The surface that this nanobody covered on its target, a DUF3343 domain-containing protein from a Clostridiales bacterium, was formed by two helical stretches and the loop residues that follow them. It was rich in alanine, whose small side chain leaves the backbone within a binder's reach. Nothing here rests on binding measurements, since both the structures and the effects of mutations were computed.

Target sequence: MVDCTAVIGSMTTAQKAQKALATAAIRANVVKLDSSVTKRGCAYGVEYDCIQEANVKAVLNASGICISRIVRGGGYM

Starting nanobody: QVQLVESGGGLVQAGDSLRLSCAASGLTSSIIIEGWFRQAPGREREFVASIHVKSGEKYGTDSVKGRFAISRDNAKNTMYLQMNSLKPEDTAVYYCAAITRSPSGTLSVYWGQGTQVTVSS

Residues are numbered sequentially along each chain, without an antibody numbering scheme. In the starting model, the nanobody met the first helical stretch with Ile32 of CDR1, which lay against Ala24, and His52 of CDR2, which touched Ala20 and hydrogen-bonded to Thr23. Arg101 of CDR3 hydrogen-bonded to the backbone of target Ala24 and rested on Ala25.

Along the second stretch, nanobody Leu107 met Asn55, Ile33 met Val59, and Ile99 covered Ala58, Val59 and Ala62. From CDR2, Ser50 hydrogen-bonded to the Ala62 backbone, while Tyr59 leaned on Ser63, another hydrogen-bond partner of His52. The framework placed Phe37 against target Asn61 and Phe47 across Ala62, Ser63 and Gly64. Each mutant was built on the running best, initially this design, and compared with it.

When I99M+L107W was made, predicted recognition of the target deteriorated. Ile99 and Leu107 had both rested on the target's second helical stretch, and the mutant could not be placed with confidence. A longer methionine or a bulky tryptophan may have fitted poorly there, but the two mutations were not tested apart.

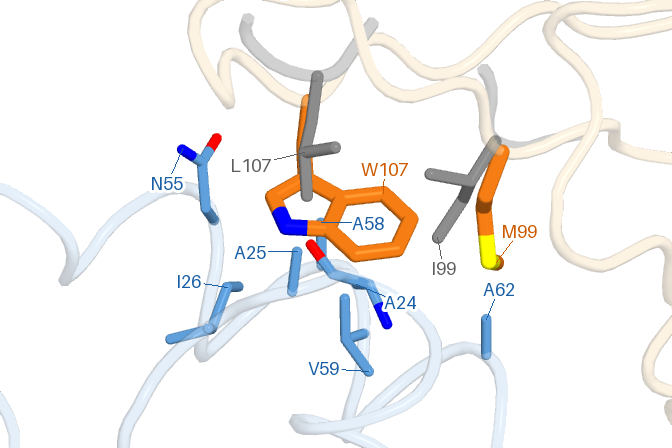
I99M+L107W laid onto the earlier pose near target Asn55, Ala58, Val59 and Ala62, with old side chains in gray, new ones in orange and target residues in blue. These views use one predicted model apiece and draw its polar contacts as dashes; the text counts only contacts that most of the models share.

The prediction for I32T gave its effect on binding as unfavorable. Isoleucine had offered a nonpolar surface to target Ala24, which the smaller, more polar threonine would plausibly cover less well. No reliable model of the complex emerged to confirm this, and the starting design remained the running best.

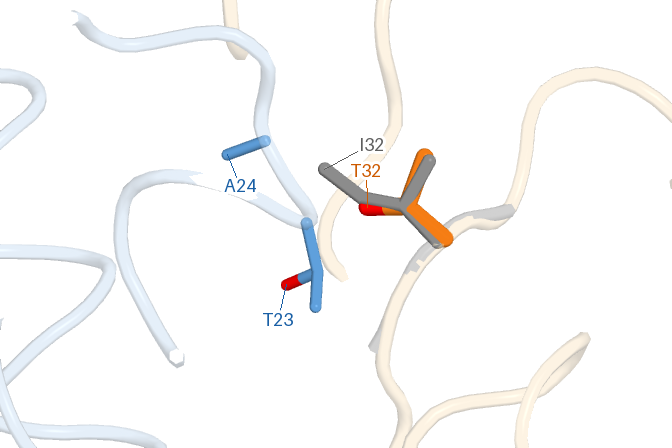
I32T superimposed on the earlier pose, beside target Thr23 and Ala24.

The computed outcome of E57D+I99V was a gain in binding to the target. Nanobody Glu57 had lacked a steady partner, whereas the shorter Asp57 formed a salt bridge with target Lys19. Val99 only grazed Ala58 and Ala62, giving up the closer contact of isoleucine. Elsewhere, nanobody Ile33 gained contact with Ala62, and Arg101 lost its contact with Ala25. The charge pair, a better fit around the smaller valine, or both could have helped. Both mutations were carried forward.

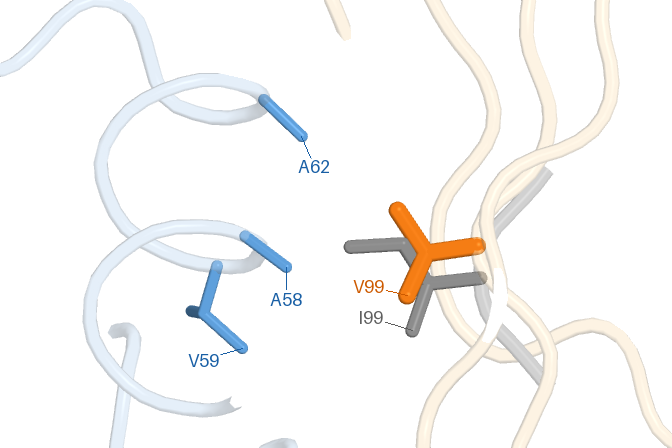
I99V with target Ala58, Val59 and Ala62.

T106R appeared beneficial to predicted binding. Threonine at this CDR3 position had only brushed target Asn55, and arginine did the same despite its greater reach and positive charge. The contacts therefore did not explain the gain. Arg106 joined the running best.

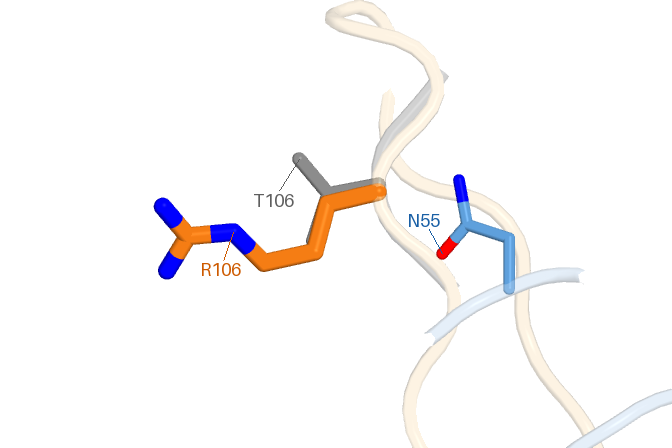
T106R beside target Asn55.

Once S55T+R101K+R106S was introduced, modelled recognition deteriorated sharply. Nanobody Ser55 and Arg106 had made only glancing contacts, with Thr23 and Asn55 respectively, while Arg101 had hydrogen-bonded to the Ala24 backbone. Lysine keeps arginine's charge but lacks its flat array of hydrogen-bond donors, so that bond may have suffered. With three mutations and no dependable pose, the cause stayed open.

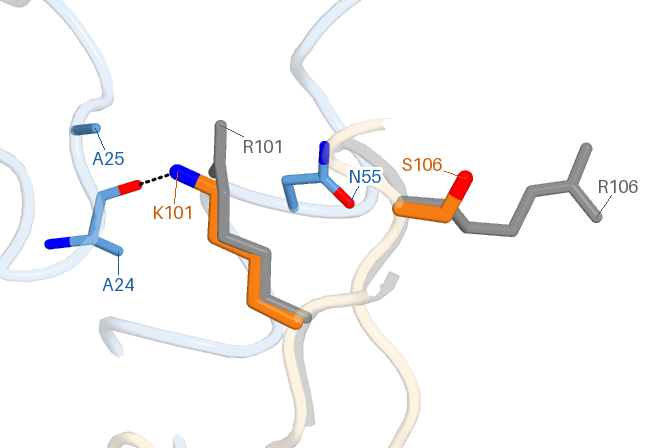
R101K and R106S with target Ala24, Ala25 and Asn55.

For I33V, the predicted effect on binding was strongly unfavorable. Ile33 had lain against target Val59 and Ala62, and the mutant had no well-defined placement. Valine is also nonpolar and branched but has one carbon fewer, which suggested that the full reach of isoleucine mattered here.

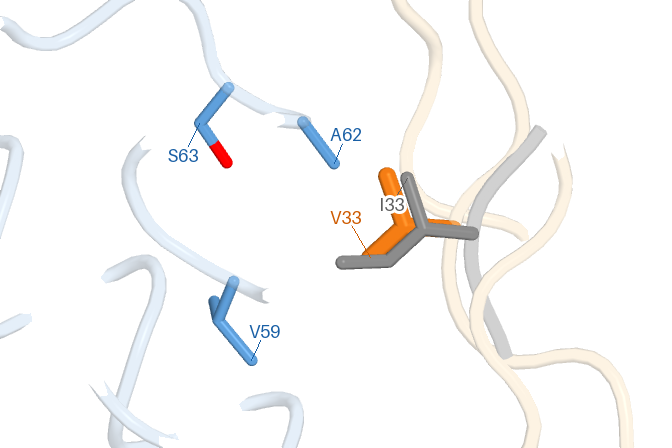
I33V with target Val59, Ala62 and Ser63.

The expected result of S50W was a large loss of binding. The small Ser50 had sat close enough to hydrogen-bond to the backbone of target Ala62. Tryptophan removed the hydroxyl and probably needed more room than the site offered, although the mutant's position was too uncertain to show a clash.

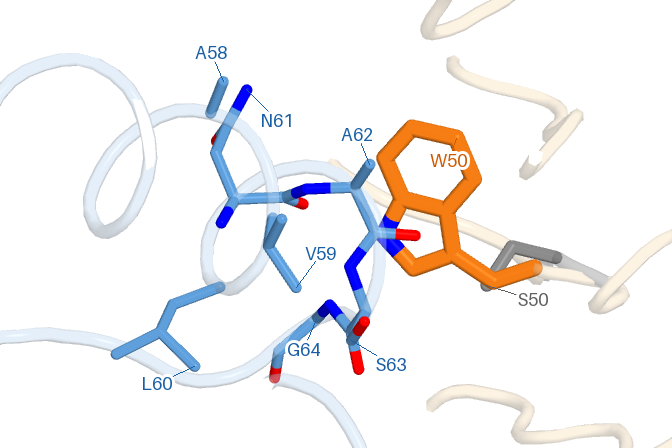
S50W laid onto the earlier pose, with the target segment from Ala58 to Gly64.

R106Q appeared highly detrimental to computed binding. Arginine's light touch on target Asn55 gave way to no steady contact, and the neighboring Leu107 lost a backbone hydrogen bond that it made to Asn55 in the running best. Since arginine had now outperformed both threonine and glutamine, it may have helped indirectly, through its charge or by positioning this part of CDR3.

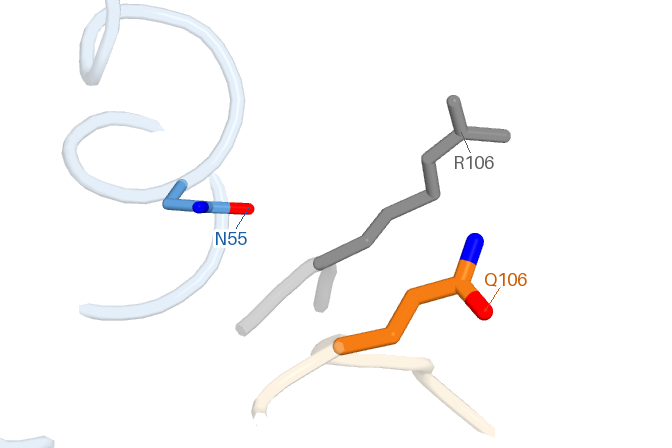
R106Q beside target Asn55.

With I32F+G105Q in place, predicted recognition fell steeply. Phe32 reached target Thr23 as well as Ala24, while nanobody Phe37 picked up Ala62 and Val109 picked up Ala58. However, Gln105 lacked the backbone hydrogen bond that glycine had made to Asn55. Nanobody Ile33 also left Val59, Phe47 left Ala62, and Ser50 lost its bond to the Ala62 backbone. Such scattered changes suggested that the nanobody had shifted, whether because of the larger ring or the loss of glycine's flexibility.

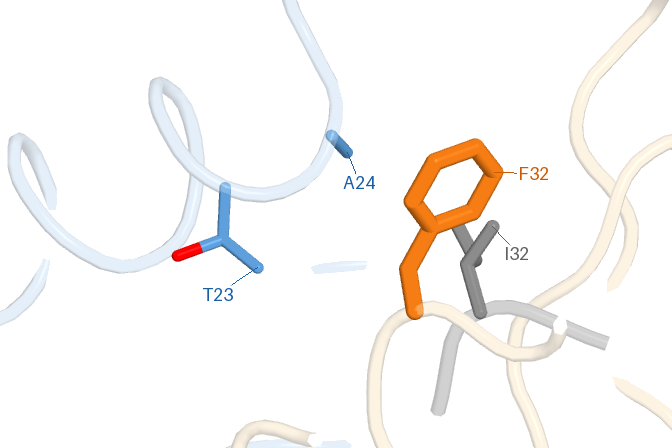
I32F with target Thr23 and Ala24.

The calculation for I33P rated its effect on binding as very unfavorable. No trustworthy pose replaced the one in which isoleucine had covered target Val59 and Ala62. Proline restricts the backbone and removes an amide hydrogen, and like valine it has less reach than isoleucine, a shortfall that could account for both results at this position.

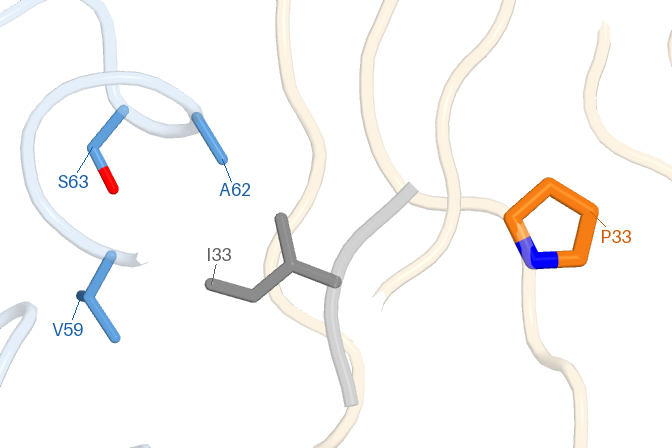
I33P superimposed on the earlier pose, near target Val59, Ala62 and Ser63.

The modelled outcome of V99L was a large loss of binding. Leucine lay against target Ala58, Val59 and Ala62, making more local contact than valine. Yet nanobody Ile33 lost Val59, Phe37 lost Asn61, and Leu107 lost its backbone hydrogen bond to Asn55. The larger side chain seemed to gain its contacts at the expense of the surrounding interface, and Val99 stayed.

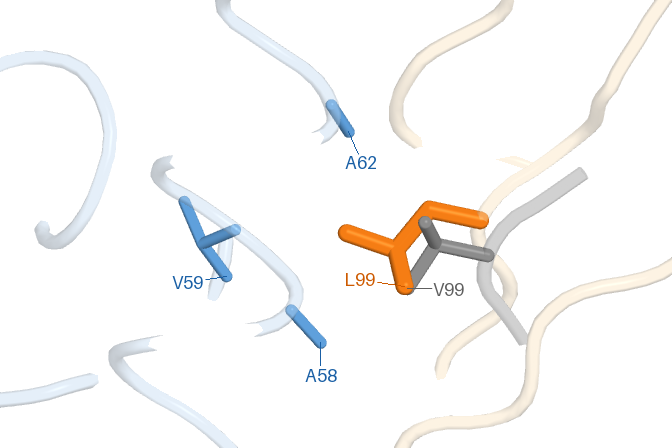
V99L with target Ala58, Val59 and Ala62.

S108N appeared to benefit predicted binding. Neither serine nor asparagine at this CDR3 position touched the target consistently, so the contacts offered no explanation, though an influence on loop shape was possible. Asn108 was carried forward.

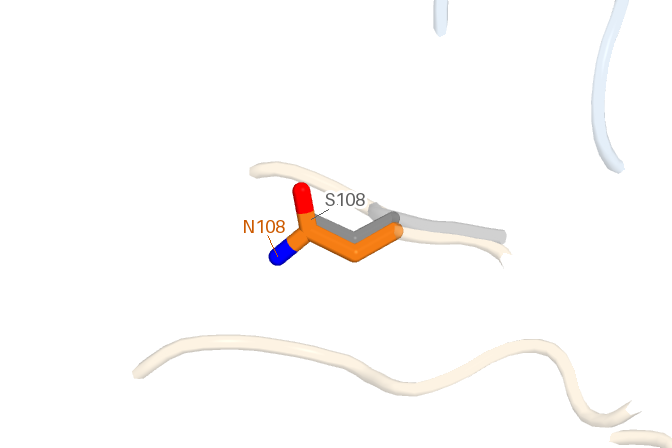
S108N, with no target residue close enough to be drawn.

When K54R was made, computed recognition continued essentially unaltered. The mutation exchanged one long, positive side chain for another in CDR2, and neither had a steady partner on the target. The running best kept Lys54.

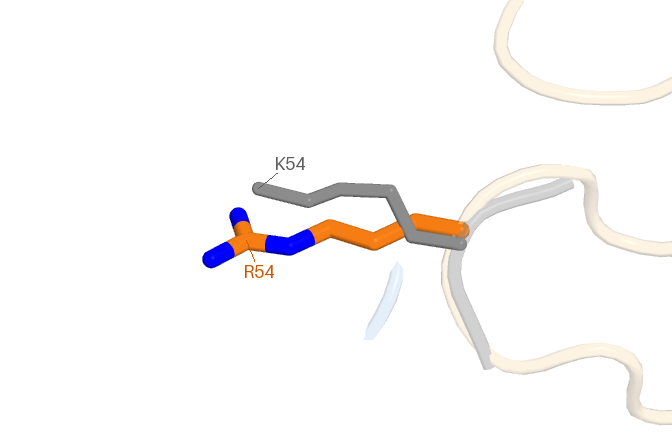
K54R, with no target residue near enough to be shown.

The prediction for E34M+H52F+K54R gave its effect on binding as favorable. Phe52 gave up histidine's hydrogen bonds to target Thr23 and Ser63 and lay against Ala20 and Thr23, whose methyl groups could suit a nonpolar ring. Positions 34 and 54 had no steady target contact before or after, and nanobody Ile32 lost its contact with Ala24. Because K54R alone had changed little, the gain more likely involved H52F or E34M, but neither was isolated. All three mutations entered the running best.

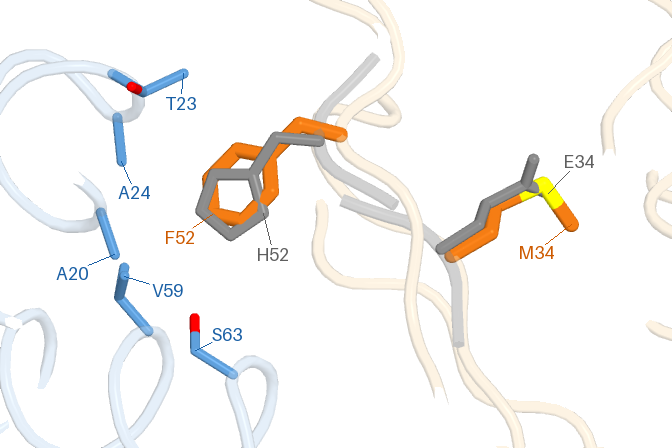
H52F and E34M with target Ala20, Thr23, Ala24, Val59 and Ser63.

The computed consequence of D57Q+Y59T was a large loss of binding. By this stage nanobody Asp57 only skimmed Lys19 and Thr23, while Tyr59 rested on Ala20 and Ser63. The mutant, which could not be placed reliably, lacked both a negative charge near the target lysine and a broad aromatic ring. Either absence could have mattered.

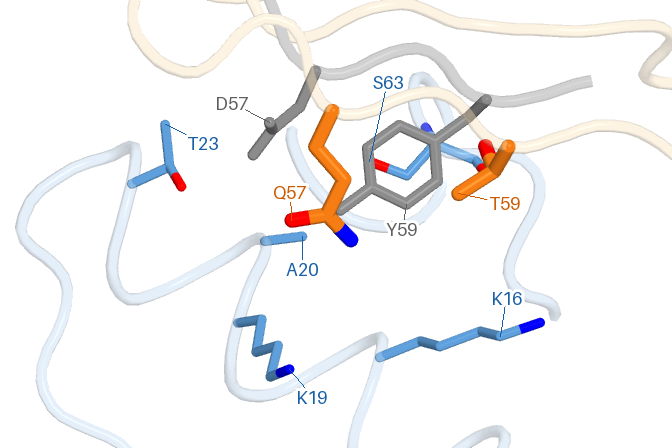
D57Q+Y59T with target Lys16, Lys19, Ala20, Thr23 and Ser63.

D57P+R101S appeared severely detrimental to modelled binding. Proline removed the charge near target Lys19 and constrained the CDR2 backbone, while serine was probably too short to replace the bond from Arg101 to the Ala24 backbone. No convincing complex emerged to distinguish these possibilities.

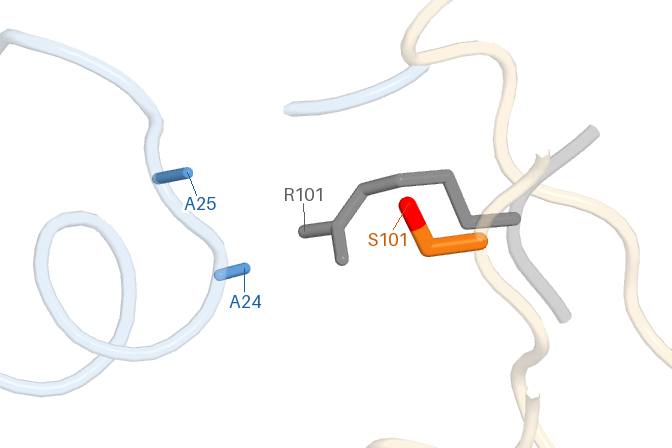
R101S with target Ala24 and Ala25.

After S50W+R101Y was introduced, predicted recognition deteriorated greatly. The pair replaced the side chains that had hydrogen-bonded to the target backbone at Ala62 and Ala24 with bulky aromatics, and the pose became uncertain. S50W had already been very damaging alone, so this mutant said little about Tyr101 itself.

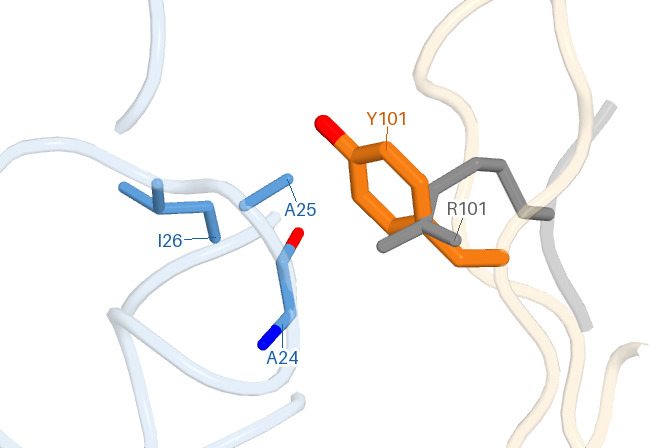
R101Y with target Ala24, Ala25 and Ile26.

For Y59N, the expected effect on binding was strongly unfavorable. Tyrosine had spanned target Ala20 and Ser63, one on each helical stretch, whereas asparagine made only faint contact with Lys16 and Ser63. This single mutation suggested that the ring's breadth mattered, in keeping with the earlier mutant that contained Y59T.

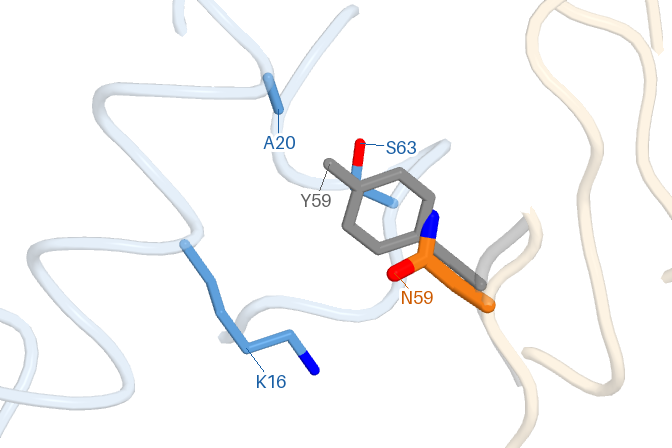
Y59N with target Lys16, Ala20 and Ser63.

The best design overall carried E34M+H52F+K54R+E57D+I99V+T106R+S108N. It was predicted to bind far better than the starting nanobody, and its interface was modelled with confidence.

Final nanobody: QVQLVESGGGLVQAGDSLRLSCAASGLTSSIIIMGWFRQAPGREREFVASIFVRSGDKYGTDSVKGRFAISRDNAKNTMYLQMNSLKPEDTAVYYCAAVTRSPSGRLNVYWGQGTQVTVSS

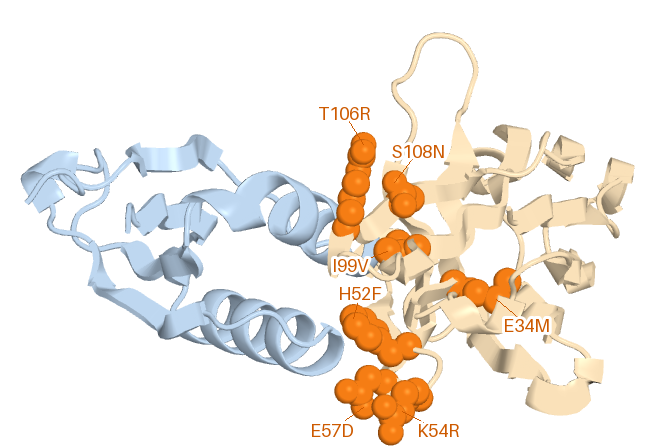
The whole final complex, with the target in pale blue, the nanobody in pale orange and the side chains that differ from the start as orange spheres.

Taken together, the predictions favored a binder that covered this target's small side chains with closely fitted nonpolar groups. On the nanobody, that meant a full-length isoleucine at position 33 against Val59 and Ala62, phenylalanine at 52 over Ala20 and Thr23, and tyrosine at 59 across Ala20 and Ser63. Framework Phe37 and Phe47, which were never varied, covered target Asn61 through Gly64. Hydrogen bonds completed the interface, with the small Ser50 and the long Arg101 reaching the target backbone at Ala62 and Ala24, and the backbones of Gly105 and Leu107 engaging Asn55.

The predictions also preferred Arg106 and Asn108 on the nanobody despite little or no direct contact, and favored Asp57 near target Lys19 together with a compact Val99. They argued against shorter side chains at binder positions 33 and 59, threonine at 32, tryptophan at 50, leucine at 99 and glutamine at 106. Replacing Arg101 or Gly105 also fared badly, though only ever tested alongside other mutations. Added bulk was disfavored where its new contacts came at the cost of the existing packing and backbone hydrogen bonds.